User: A glutamate on one of the target's helices meets both CDR1 and CDR3 of this nanobody. The target is a DksA/TraR C4-type zinc finger domain-containing protein from Dermatophilaceae.

Target sequence: MAPTPDVLEHLRELRREAGSRVAQFEASVRELGQLRNDSDTDDEHDPEGTTVTWERATQDAGARAAREHLAELDAAIARVEAGWDGTCRGCGRPIPAERLVARPSADQCVTCAARHR

Starting nanobody: QVQLVESGGGLVQSGDSLRLSCTASGRTSRLYYMGWYRQAPGKRRELVADINSFGGAAYADSVKGRFTISRDNTKDTVYLQMNSLKPEDTAVYYCNAETSFGTLSYWGKGTQVTVSS

Predicted complex (target, then binder):
């Protein structure tokens, strides 16, 4: 009934990859900020500083999204480690392993997940 | 925000194949999950297949082995290859895309698939 050890190992693998992605985004944000500071001609002398700011804003949004996904994986791992029984909230049957790997925060099987909202 | 446009629906005979496409445009970097749902007249919308940004996929039991979901992140496009179609597959097929935890969820307008016997 509880999710198999294989599912937990797959979630941990996804978590490692998601963590690496967060680190990559955060490094990119620091590099863009460093480039602006290192090439500092003052914003009033460089009206095109808007381009670097736009790139930084895009990378900041990506970093936030990556952190949210990492948090989702952490929560999914934590509930399994805490003894969650892996059953669908809608029908009570075990949620298939492929479903849990595809959607780590799933609490319903594919059939029951048709709820809108 | 994000717009999803489905294509590839149509009228086919039992045993035929179709390939659905859905392309996301807009702020797509947070779309960790994409999927296909379907709704037949008088029935609830059901999840057909789900895929994450790492390529992990899950399928409804009724389509397993016949349908294949895939995703091209460079084009922000998800595909559903539907083989060995049956009259029971007749429905409007909707593309869905979601952020982690499903905090933001986007839907296409749907594409009709009709399978005659």
């Amino acid at each position: 009934m509880a999710p198999t050890p294989d599912v937990l190992e797959h979630l941990r693998e996804l978590r490692r990859e998601a963590g690496s992605r967060v680190a990559q985004f955060e490094a990119s944000v620091r590099e863009l900020g460093q480039l602006r500071n290192d090439s500092d001609t003052d914003d009033e002398h460089d009206p095109e500083g808007t381009t670097v700011t736009w790139e930084r804003a895009t990378q900041d949004a990506g970093a936030r999204a990556a952190r949210e996904h990492l948090a989702e994986l952490d929560a999914a791992i934590a509930r399994v480690e805490a003894g969650w029984d892996g059953t669908c909230r809608g029908c009570g049957r075990p949620i298939p392993a492929e479903r849990l790997v595809a959607r780590p925060s799933a609490d319903q099987c594919v059939t029951c997940a048709a709820r809108h909202r | 925000q994000v717009q999803l446009v489905e294509s590839g629906g149509g009228l086919v005979q039992s045993g035929d194949s179709l390939r659905l496409s859905c392309t996301a445009s807009g702020r797509t970097s947070r779309l960790y999950y994409m999927g296909w749902y379907r709704q037949a007249p008088g029935k609830r919308r059901e999840l057909v297949a789900d895929i994450n940004s790492f390529g992990g996929a899950a399928y409804a039991d009724s389509v397993k082995g016949r349908f294949t979901i895939s995703r091209d992140n460079t084009k922000d496009t998800v595909y559903l290859q539907m083989n060995s179609l049956k009259p029971e597959d007749t429905a409007v097929y909707y593309c869905n895309a979601e952020t982690s935890f499903g905090t933001l969820s986007y839907w296409g307008k749907g594409t009709q698939v009709t399978v005659s016997s």

How do they fit together?

Reply: Every structure and outcome here is a computed prediction, with no experiment behind it. Numbering runs sequentially along each chain, without an antibody scheme. That glutamate is the target's Glu72, which hydrogen-bonds to the binder's Tyr33, Ser100 and Phe101 backbone. Nearby, the target's Arg103 forms salt bridges with the binder's Asp50 and Glu98.

User: What does lysine in place of Phe101, in the binder's CDR3, do?

Reply: Predicted affinity is far lower. The phenyl ring rests on the target's Ala71 and Glu72, whereas the lysine variant has no reliable modelled pose. A charge complementary to Glu72 apparently cannot substitute for that packing.

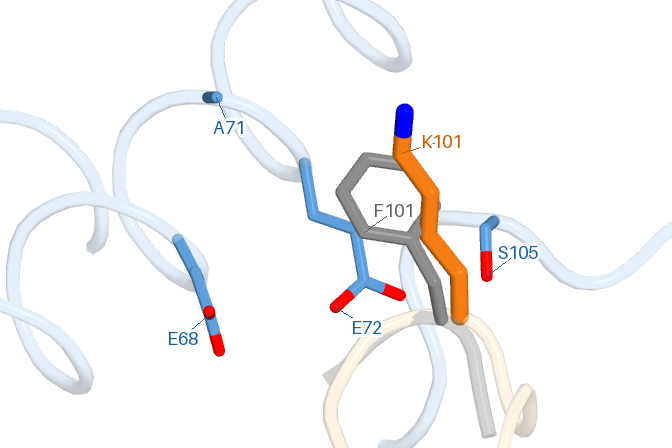
Lysine in place of Phe101 near Ala71 and Glu72, with the old side chain gray, the new one orange and target residues blue. These views use one predicted model apiece and draw its polar contacts as dashes; some don't hold up in repeat predictions, and the text doesn't count them.

User: And methionine in place of Phe101?

Reply: It is predicted to bind more weakly, again with an uncertain pose. Methionine is hydrophobic but flexible, so the ring's flat shape may matter against the target's helix.

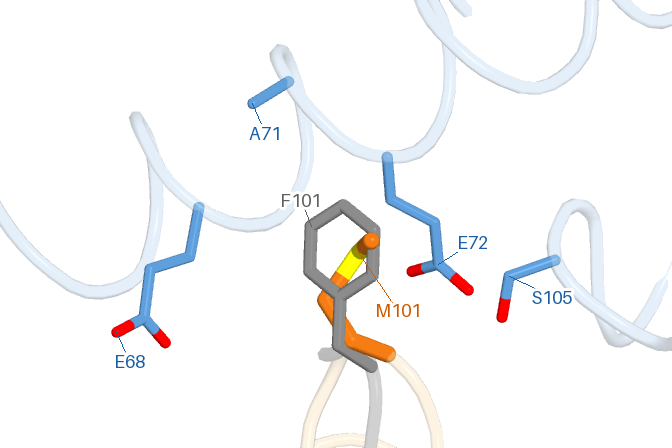
Methionine in place of Phe101, with the target's Glu68, Ala71, Glu72 and Ser105.

User: What about lysine in place of Tyr33, in CDR1?

Reply: That comes out far behind in the prediction. Tyrosine hydrogen-bonds to the target's Glu72 and lies against Arg103 and Pro104. Lysine yields no dependable pose, perhaps because it removes the ring and brings positive charge near that arginine.

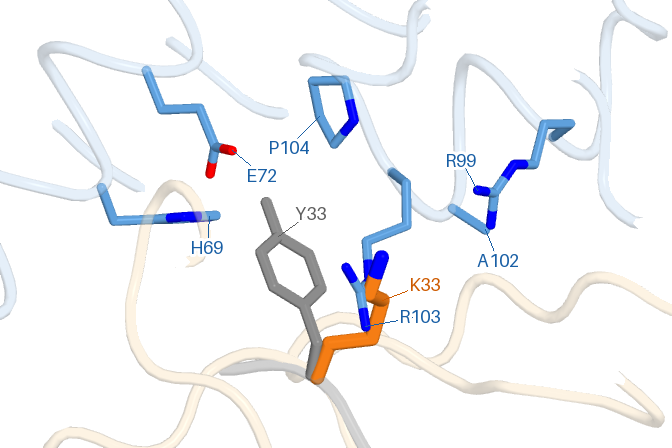
Lysine in place of Tyr33, overlaid on the earlier pose, with the target's Glu72, Arg103 and Pro104.

User: How does tyrosine in place of Ala58, in CDR2, fare?

Reply: It is expected to enhance affinity, and this design becomes the current lead. Alanine touches the target's Glu98 and Arg99; tyrosine keeps both and reaches Val110, probably covering surface that a methyl group leaves bare. The binder's Arg45 also gains contact with the target's Arg117, and its Phe101 with Ser105.

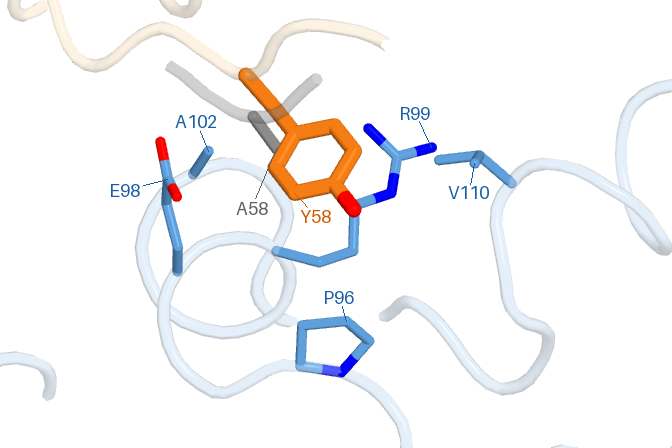
Tyrosine in place of Ala58, with the target's Glu98, Arg99 and Val110.

User: On that lead, what about tryptophan in place of Phe101?

Reply: Predicted affinity is lower. Tryptophan keeps the backbone hydrogen bond and rests on the target's Glu72 and Ser105, but loses Ala71 and Ala75. The larger ring seems to fit poorly against those alanines.

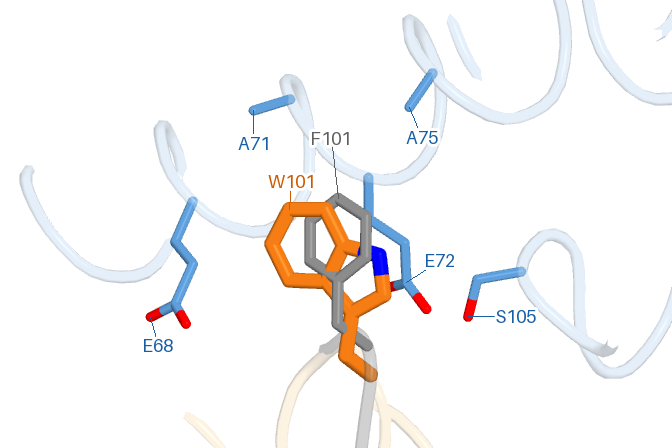
Tryptophan in place of Phe101, with the target's Ala71, Glu72, Ala75 and Ser105.

User: Lysine in place of Tyr58?

Reply: This replacement is predicted to be very harmful. The ring's packing on the target's Glu98, Arg99 and Val110 gives way to an unsettled pose. Lysine could pair with the glutamate, but plausibly suits neither the arginine nor the valine.

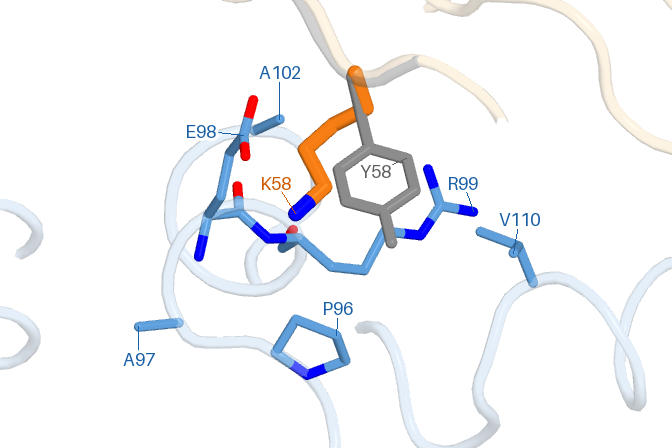
Lysine in place of Tyr58, overlaid on the earlier pose, with the target's Glu98, Arg99 and Val110.

User: What happens with leucine in place of Phe101?

Reply: The variant is predicted to bind much more weakly and cannot be placed with confidence. Branched leucine presumably cannot reproduce the ring's spread across the target's Ala71, Glu72, Ala75 and Ser105, so hydrophobicity alone looks insufficient.

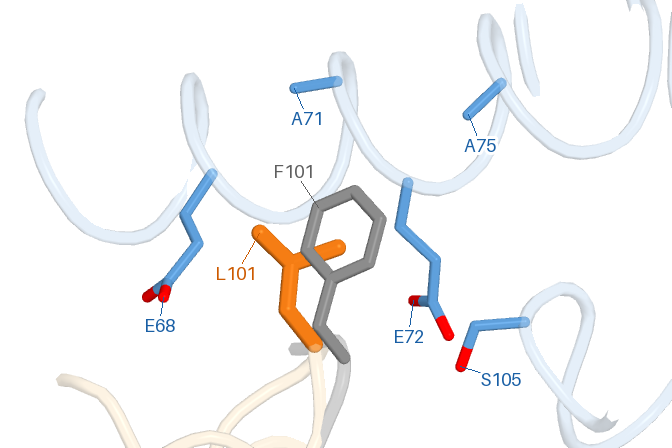
Leucine in place of Phe101, with the target's Ala71, Glu72, Ala75 and Ser105.

User: And phenylalanine in place of Tyr33?

Reply: Here it is predicted to be harmless, with no gain, so the lead stays. Without the hydroxyl, the ring loses the target's Glu72 and Pro104, keeping only Arg103, and the binder's Ser100 also leaves Glu72. New contacts may compensate: the binder's Tyr32 meets Glu72, and its Phe54 meets the target's Ala18 and Ala66.

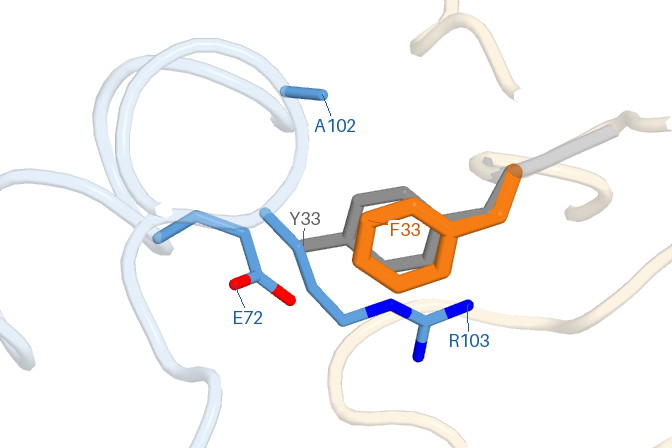
Phenylalanine in place of Tyr33, the old binder overlaid on the new pose, with the target's Glu72 and Arg103.

User: What does the next round show for lysine in place of Tyr32, in CDR1?

Reply: Predicted affinity is about the same, and the lead is unchanged. Tyrosine hydrogen-bonds to the target's backbone at Ala65 and Ala66 and touches His69. Lysine instead hydrogen-bonds to His69 and forms a salt bridge with Glu72, while the binder's Ser100 loses its bond to that glutamate. Gains and losses appear to cancel.

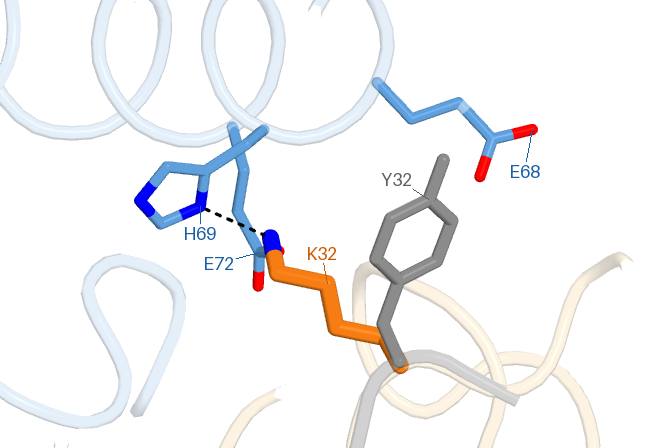
Lysine in place of Tyr32, the old binder overlaid on the new pose, with the target's His69 and Glu72.

User: How about phenylalanine in place of Gly56, in CDR2?

Reply: It comes out ahead in the prediction and joins Tyr58 in the current lead. Glycine only grazes the target's Ala102, whereas the ring reaches His10, Leu14 and Val101, likely covering an unused, largely hydrophobic patch. The binder's Asn52 also gains a hydrogen bond to the target's Val101 backbone, and its Ser53 gains one to Arg21.

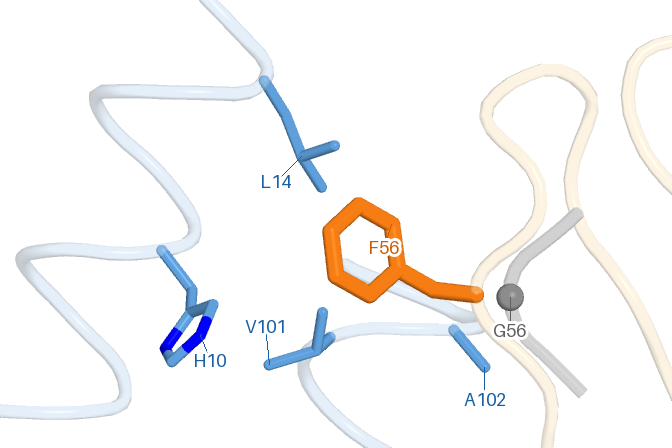
Phenylalanine in place of Gly56, with the target's His10, Leu14, Val101 and Ala102.

User: Glycine in place of Tyr33?

Reply: That is expected to reduce affinity sharply, and no trustworthy pose emerges. Glycine has no side chain to bond with the target's Glu72 or cover Arg103 and Pro104, so it probably leaves a central gap.

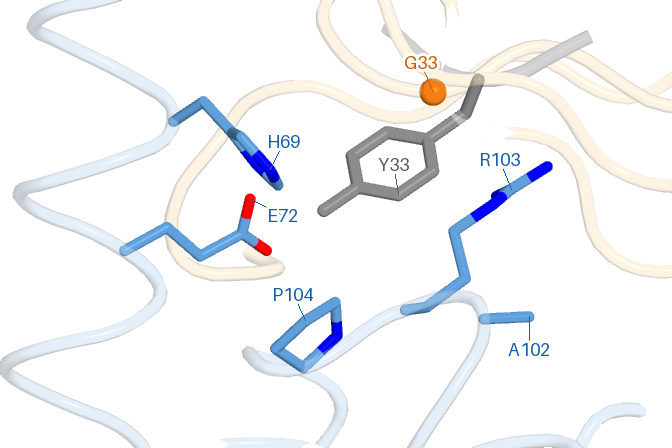
Glycine in place of Tyr33, with the target's Glu72, Arg103 and Pro104.

User: What about serine in place of Phe101?

Reply: Predicted affinity falls a long way. Serine hydrogen-bonds to the target's Glu68, but the packing on Ala71, Glu72 and Ser105 disappears, along with the backbone bond to Glu72. A small polar group seems a poor exchange for the ring.

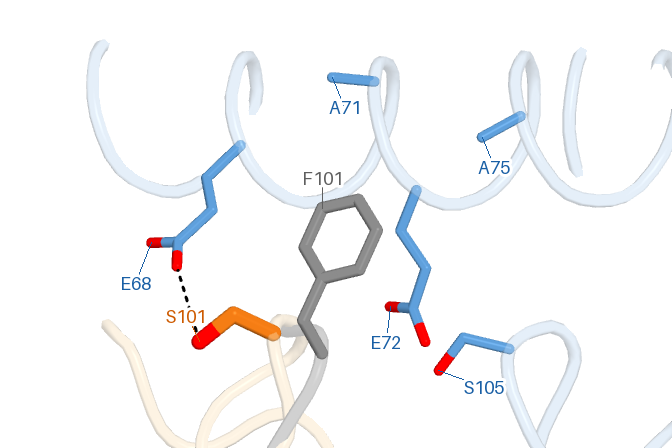
Serine in place of Phe101, with the target's Glu68, Ala71, Glu72 and Ser105.

User: And phenylalanine in place of Tyr33, now that Phe56 is present?

Reply: This time it is predicted to bind much more weakly. The ring again keeps only the target's Arg103, but now the binder's Asn52 and Ser53 also lose their bonds to the target's Val101 and Arg21. Those bonds arrived with Phe56, so this lead may depend more on the hydroxyl to hold its position. A replacement's predicted effect can change with its background.

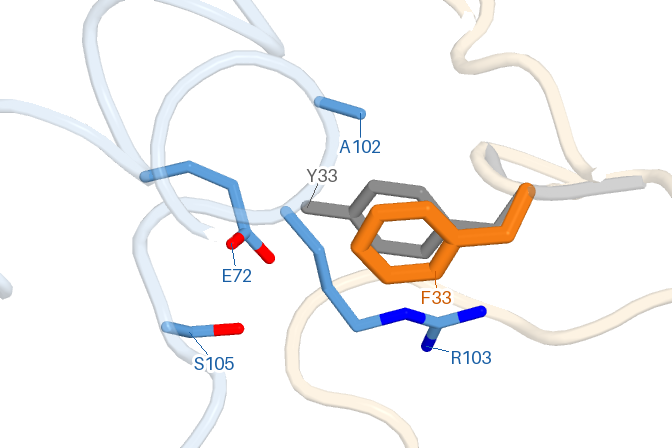
Phenylalanine in place of Tyr33, the old binder overlaid on the new pose, with the target's Glu72, Arg103 and Ser105.

User: How does tryptophan in place of Phe54, in CDR2, compare?

Reply: It comes out far behind in the prediction. Phenylalanine nestles among the target's Leu14, Glu17, Ala18, Arg21 and His69. Tryptophan adds a hydrogen bond to Glu17 but loses Ala18 and Arg21, and the binder's Ser53 releases that arginine too. The pocket may be too tight for a double ring.

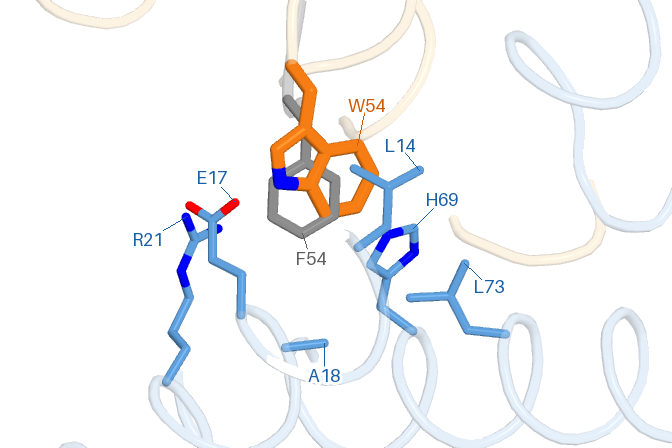
Tryptophan in place of Phe54, with the target's Leu14, Glu17, Ala18, Arg21 and His69.

User: Valine in place of Ser29, in CDR1?

Reply: Predicted affinity is essentially unchanged, so the lead stands. Serine only brushes the target's Ala65, and valine makes no lasting contact. The binder's Leu31 gains the target's Arg21, Phe25 and Ala65, while its Arg30 loses a salt bridge to Glu68, suggesting an even trade along the loop.

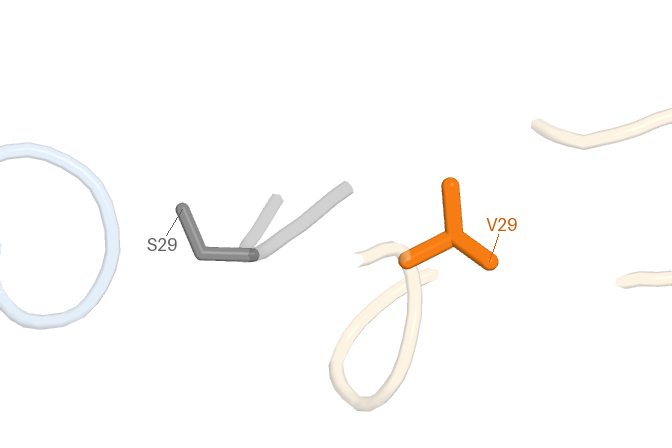
Valine in place of Ser29, the old binder overlaid on the new pose, with no target residue near enough to draw.

User: What does glutamine in place of Tyr32 do?

Reply: It is predicted to bind more tightly and becomes the current lead. In the preceding lead, tyrosine rests on the target's Ala65 and His69; glutamine gives up Ala65 but adds a hydrogen bond to His69, a natural partner for an amide. Lysine made such a bond on an earlier lead without a predicted gain, and a few contacts are lost elsewhere here, so the contacts explain this only partly.

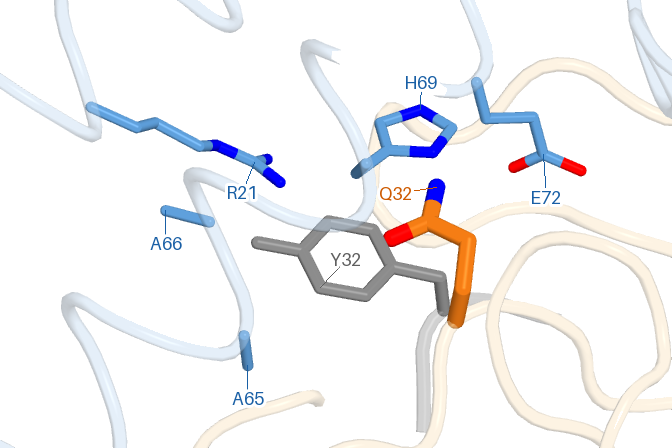
Glutamine in place of Tyr32, with the target's Ala65, His69 and Glu72.

User: Which design is best overall?

Reply: The one carrying Gln32, Phe56 and Tyr58. Its predicted affinity is far higher than the starting nanobody's, and its interface is confidently modelled.

Final sequence: QVQLVESGGGLVQSGDSLRLSCTASGRTSRLQYMGWYRQAPGKRRELVADINSFGFAYYADSVKGRFTISRDNTKDTVYLQMNSLKPEDTAVYYCNAETSFGTLSYWGKGTQVTVSS

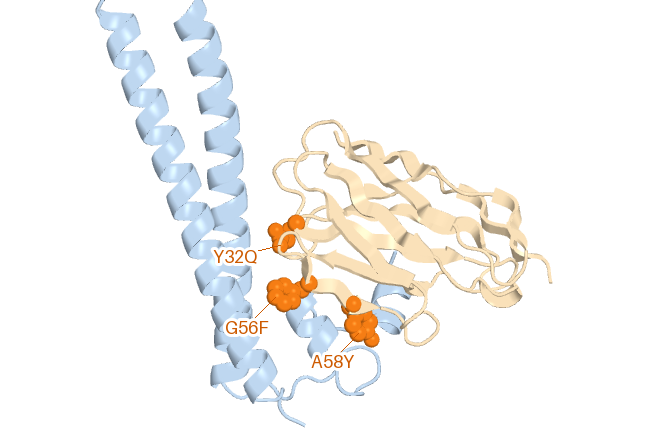
The whole final complex, with the target pale blue, the binder pale orange and side chains that differ from the start as orange spheres.

User: So what does this target want from a binder?

Reply: The predictions favor well-fitted aromatic rings supported by polar contacts. Around the target's Glu72, they favor the binder's Phe101 against the helix and Tyr33, hydroxyl included, reaching across to Arg103 and Pro104. In CDR2, they favor Phe54 between the target's Leu14, Arg21 and His69, Phe56 on Leu14 and Val101, and Tyr58 over Glu98, Arg99 and Val110. At binder position 32 they favor glutamine facing the target's His69, while position 29 tolerates serine or valine. The binder's Asp50 and Glu98 still pair with the target's Arg103, though neither is varied.

They disfavor lysine at binder positions 33, 58 and 101, despite nearby glutamates, and tryptophan at 54 or 101. They also argue against stripping position 33 down to glycine or trading the ring at 101 for methionine, leucine or serine.